# Ranking minibinder variants against a cupin protein

The target is a bacterial cupin type-2 domain-containing protein.

Target sequence: MNDLFQKFETVPAREIIPGFDAHLIHTDKQTLSLVKTKAGSHLPQHHHFHEQISMVMEGEFEMTVEGQTKVCGKGDVVVIPSNAVHSGRSLTDCIILDTFTPVREDYQ

Starting binder sequence: GARRTAASIQRRVARFERKGATAQQAHNLMKEIQEAMAKYEKNPEFRRKAQEEMAKLMQFLPVI

All structures and changes in binding described here are computed predictions, not measurements.

## Variant 1

Is the binder predicted to bind better with Ala55Tyr + Ile64Asp?

No, it is predicted to bind worse than the starting design, which is retained. Originally, Ala55 in the binder's third helix rests against target Gln45. The C-terminal Ile64 nestles among target Ile16, Ile17, Phe20 and Leu43, while its backbone hydrogen-bonds to target His46, His48 and His86.

The variant cannot be placed reliably on the target. Putting a charge among those hydrophobic residues is a plausible cause, though the bulky tyrosine may also contribute.

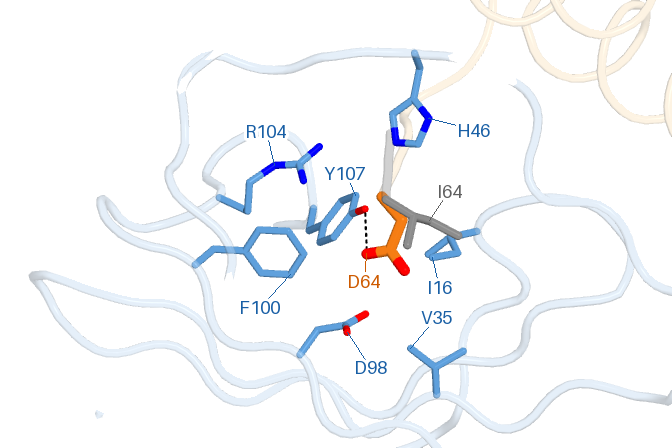
Ile64Asp, with the old side chain gray, the new one orange and target residues, including Ile16, His46 and Phe100, blue. Each close-up shows one of several predicted models, with close polar atoms joined by dashes; the discussion ignores those that don't recur across predictions.

## Variant 2

Would you keep the Val63Lys variant or drop it?

Keep it; predicted binding improves, making it the best design so far. In the binder's tail, both valine and lysine lie against target His46 and His48 and form backbone hydrogen bonds to target Arg104 and Tyr107. These unchanged contacts do not explain the gain, although a flexible side chain with a polar tip may suit such polar surroundings better.

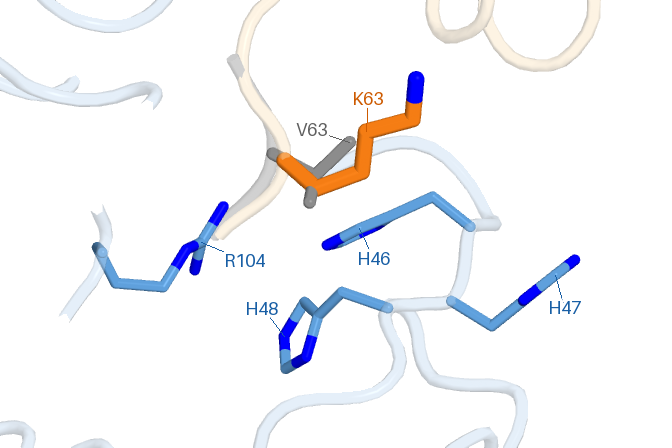
Val63Lys beside target His46, His47, His48 and Arg104.

## Variant 3

Would Met37His + Ile64Gln make the binder better?

Probably not; it looks far worse and is dropped. Binder position 37, in the second helix, touches target His42 with either residue. Gln64, however, loses isoleucine's hydrophobic contacts and backbone hydrogen bonds, only grazing target His46, Arg104 and Asp106. Binder Met30, Met54 and Leu61 also lose contact with target Pro44, His42 and Ile17, respectively.

This suggests that a polar residue cannot anchor the tail in the hydrophobic pocket, though a cost from His37 cannot be excluded.

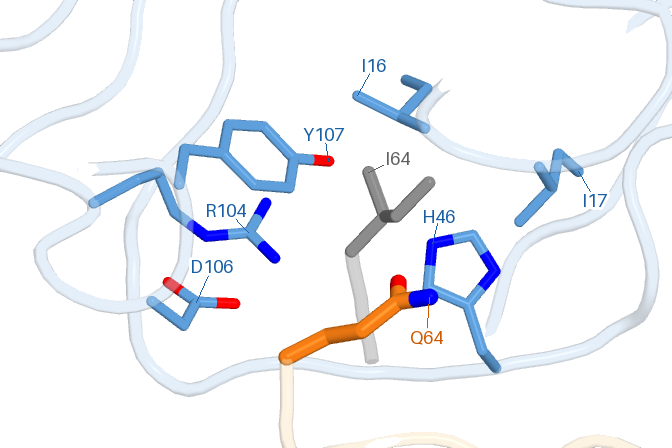
Ile64Gln, with the earlier binder superimposed on the new pose, near target Ile16, His46, Arg104 and Asp106.

## Variant 4

How should Gln51Leu + Met54Ala rank against the best design so far?

Above it in predicted binding, so both mutations join Lys63. In the binder's third helix, Gln51 only brushes target His42, whereas leucine packs against it. Shortening Met54 to alanine gives up that position's contact with His42 but preserves the one with target Pro44.

Elsewhere, binder Ala55 gains contact with target Gln45, binder Met30 leaves target Ile17, and binder Gln34 loses a hydrogen bond to the backbone of target Pro18. Leucine may take over methionine's role against the histidine ring, but the gain belongs to the pair.

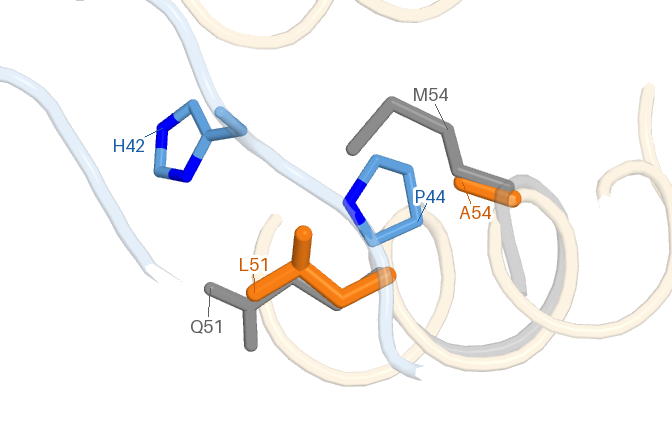
Gln51Leu + Met54Ala beside target His42 and Pro44.

## Variant 5

How does Leu51Asn affect the binder?

It probably underperforms the best design so far, so Leu51 stays. Leucine's packing against target His42 dwindles to a glancing touch with asparagine. A nonpolar side chain apparently covers this ring better than a small polar amide does.

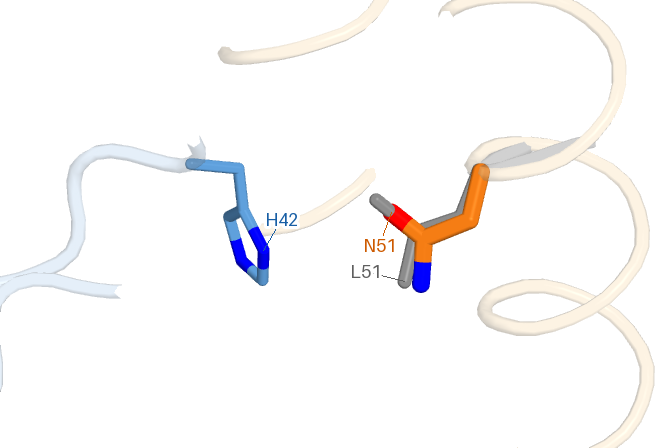
Leu51Asn next to target His42.

## Variant 6

Is Lys63Ile + Ile64Leu likely to gain or lose affinity?

It is predicted to lose affinity, and neither mutation is kept. Both tail positions retain their packing partners and backbone hydrogen bonds, although neighboring Pro62 loses contact with target Ile16. Altered side-chain branching may shift how the tail sits, but the contacts do not reveal which mutation is responsible.

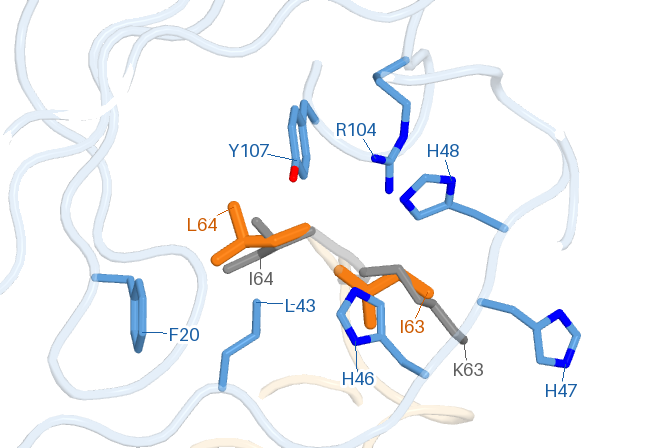
Lys63Ile + Ile64Leu among target residues including Phe20, Leu43, His46 and His48.

## Variant 7

Is the binder expected to bind better with Lys63Asn?

No, predicted binding is about the same, and Lys63 stays. Asparagine preserves lysine's contacts and adds hydrogen bonds to target Arg104 and the backbone of target His47. Meanwhile, binder Ala55, Pro62 and Ile64 lose contact with target Gln45, Ile16 and Ile17, respectively. The gains and losses may cancel, and a positive charge seems unnecessary at position 63.

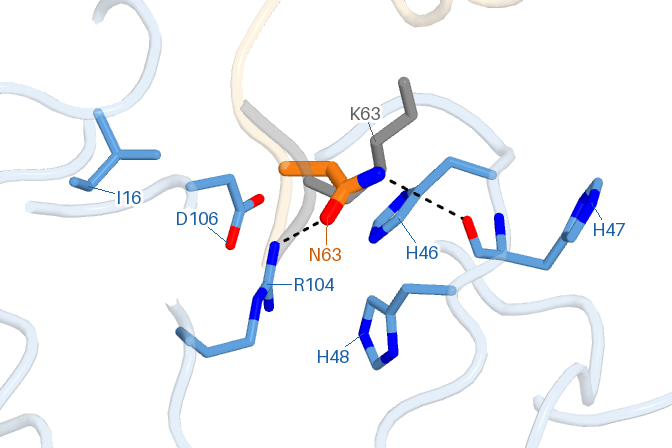
Lys63Asn near target His46, His47, His48 and Arg104.

## Variant 8

Would you keep the Ser8Asn variant or drop it?

Either would do; predicted binding doesn't shift, and the design continues with Ser8. This position lies in the binder's first helix, where neither residue makes lasting contact with the target. Exchanging small polar side chains there presumably leaves the interface undisturbed.

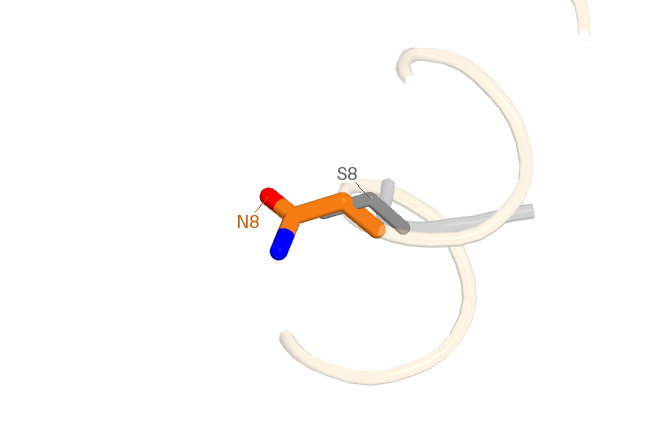
Ser8Asn, with no target residue near enough to show.

## Variant 9

Would Gln34Thr make the binder better?

Probably not; it looks much worse, so Gln34 remains. From the binder's second helix, glutamine both lies against target His42 and hydrogen-bonds to its backbone. With threonine, no dependable bound arrangement emerges. Although also polar, threonine is probably too short to make that bond, and its branching near the backbone is less favorable in a helix.

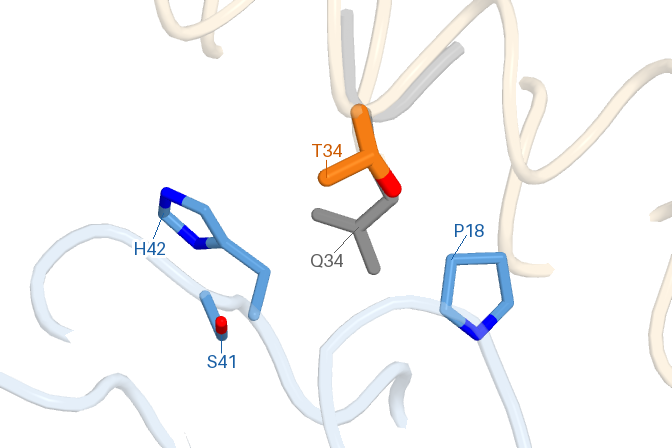
Gln34Thr beside target Pro18, Ser41 and His42.

## Variant 10

Where should Lys63Ile alone rank against the best design so far?

Below it in predicted binding, so lysine stays. Isoleucine maintains the existing contacts at this position and adds packing against target Arg104. Binder Ile64 gains a backbone hydrogen bond to target Tyr107, while binder Gln34 stops packing against target His42.

The contacts give no clear explanation, but valine and isoleucine both trail lysine, suggesting that hydrophobic, beta-branched residues suit this position poorly. This mutation could also account for the loss in variant 6, leaving the effect of Ile64Leu unresolved.

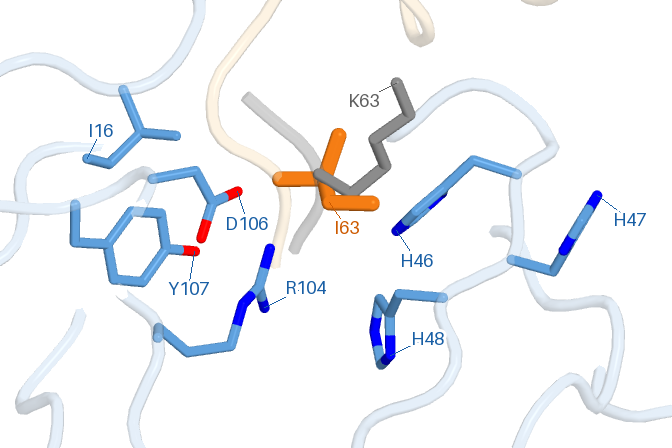
Lys63Ile near target His46, His48, Arg104 and Tyr107.

## Variant 11

How does Lys63Ser + Ile64Phe compare with the best design so far?

It probably underperforms, and both mutations are dropped. Serine adds a hydrogen bond to target Arg104 but no longer packs against target His46. Phenylalanine stays in the pocket with its backbone hydrogen bonds intact, trading target Ile17 for packing against Val35 and His46. Binder Ala55 and Pro62 lose their respective contacts with target Gln45 and Ile16.

The larger ring may displace the tail, or serine may offer too little surface; the two effects cannot be separated here.

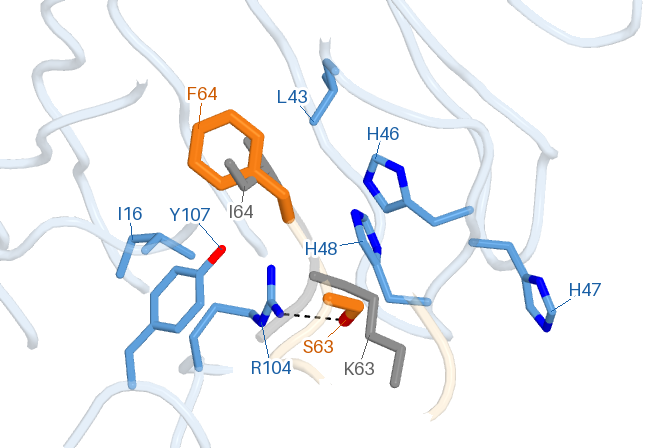
Lys63Ser + Ile64Phe with target Ile16, Leu43, His46, His48 and Arg104.

## Variant 12

Is Leu51His + Ala55Ile likely to gain or lose affinity?

A loss is expected, so Leu51 and Ala55 remain. Unlike leucine, which rests on target His42, histidine finds no steady partner on the target. Isoleucine at binder position 55 touches target Gln45, just as alanine does. Lost packing at position 51 is the likelier cause, in line with Leu51Asn, though isoleucine may carry its own cost.

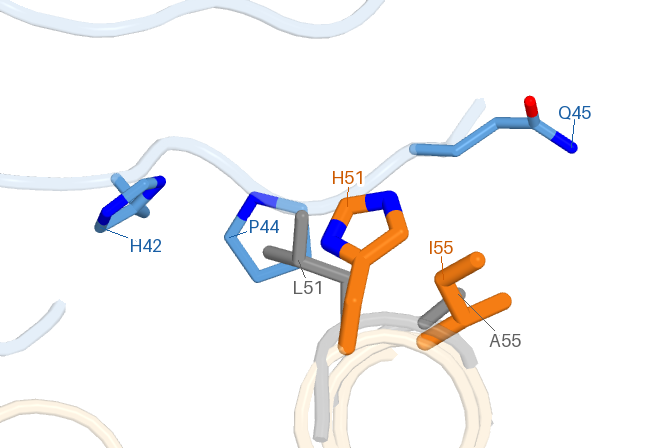
Leu51His + Ala55Ile beside target His42, Pro44 and Gln45.

## Variant 13

Does predicted binding improve with Ala54Trp + Lys63Met?

No, it is predicted to be far worse, and neither mutation is kept. Beforehand, binder Ala54 sits against target Pro44, and binder Lys63 against target His46 and His48. Afterward, the binder's placement is too uncertain to assign contacts. Tryptophan may be too large for the space beside the proline, although methionine's share in the loss is unknown.

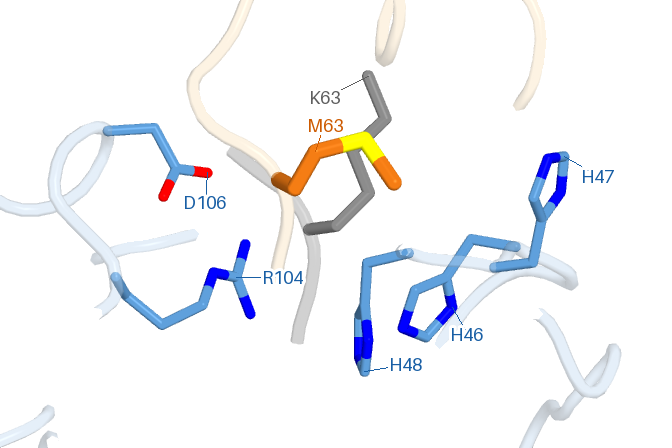
Lys63Met near target His46, His48, Arg104 and Asp106.

## Variant 14

Would you keep the Ala23Glu + Arg47Met variant or drop it?

Keep it; computed binding improves, and it becomes the best design so far. Ala23, in the binder's second helix, has no persistent target contact, whereas glutamate forms a salt bridge with target Arg14. Position 47, in the third helix, only skims target His42 as either arginine or methionine. The new charge pair is the most evident explanation, but neither mutation is tested alone.

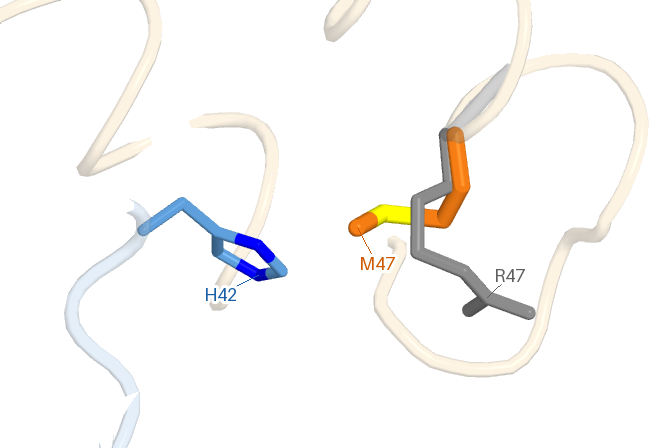
Arg47Met next to target His42.

## Variant 15

Would Leu51Val + Met58Glu make the binder better?

Probably not; it looks far worse and is set aside. Binder Leu51 normally covers target His42, while Met58 reaches from the same helix to target Ile17, Pro44 and His46. The variant yields no trustworthy model of the complex. Glutamate would bring a charge into a largely nonpolar patch, and the shorter valine may fall short of His42, so both could contribute.

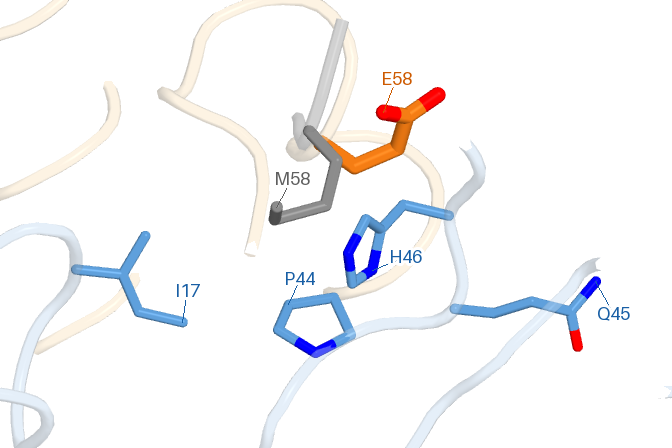
Met58Glu among target Ile17, Pro44, Gln45 and His46.

## Variant 16

How should Ala54Arg rank against the best design so far?

Far below it in predicted binding, so Ala54 stays. Alanine fits against target Pro44, but with arginine the binder cannot be positioned with confidence. Since methionine is accommodated here in earlier designs, length alone is an unlikely explanation. Taken with the tryptophan variant, the result suggests that this site poorly tolerates a broad, rigid group, with arginine's charge a possible further burden.

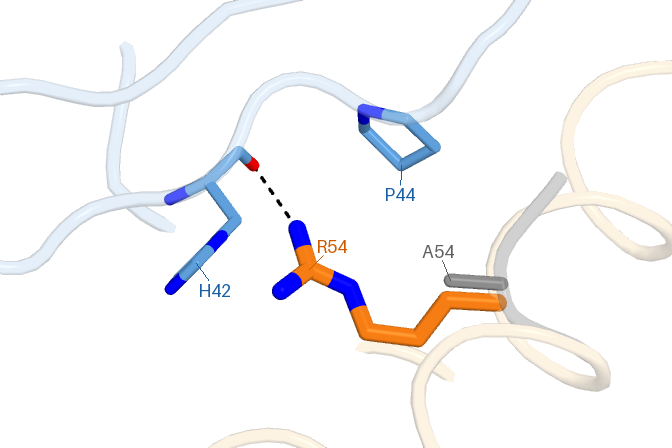
Ala54Arg beside target His42 and Pro44.

## The resulting design

The best design overall is variant 14, which carries Ala23Glu + Arg47Met + Gln51Leu + Met54Ala + Val63Lys. It is predicted to bind far better than the starting design, and its interface is modelled with confidence.

Final binder sequence: GARRTAASIQRRVARFERKGATEQQAHNLMKEIQEAMAKYEKNPEFMRKALEEAAKLMQFLPKI

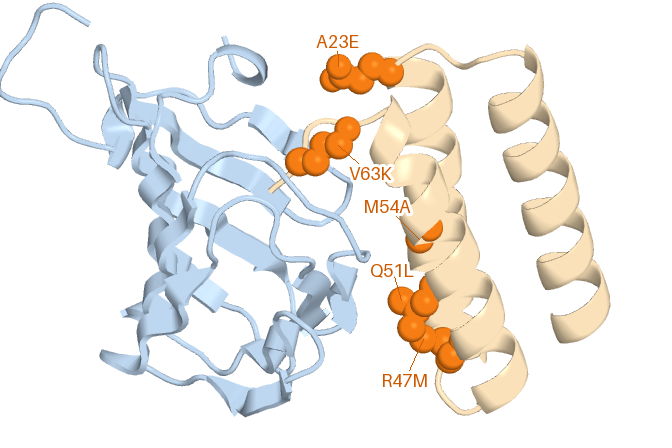
The whole final complex, with the target pale blue, the binder pale orange and side chains that differ from the start as orange spheres.

## What this target wants from a binder

The predictions favor a tail ending in Ile64, with its side chain among target Ile16, Ile17, Phe20 and Leu43 and its backbone hydrogen-bonded to the nearby target histidines. At binder position 63, lysine and asparagine serve about equally well.

Along the binder's helices, they favor Gln34 to reach the backbone of target His42, nonpolar Leu51 against that histidine, compact Ala54 against target Pro44, and Met58 across target Ile17, Pro44 and His46. Acidic Glu23 opposite target Arg14 also looks useful, though it is tested only together with Met47. Binder His27, Met30 and Lys31 pack around target Pro18, but their preferences are untested.

Single mutations argue against threonine at binder position 34, asparagine at 51, arginine at 54, and valine or isoleucine at 63. With less certainty, paired mutations argue against histidine at 51, tryptophan at 54, a negative charge at 58, and polar or acidic residues at 64. Overall, the predictions favor preserving the hydrophobic fit, since added hydrogen bonds bring no gain in the variants that also lose packing elsewhere.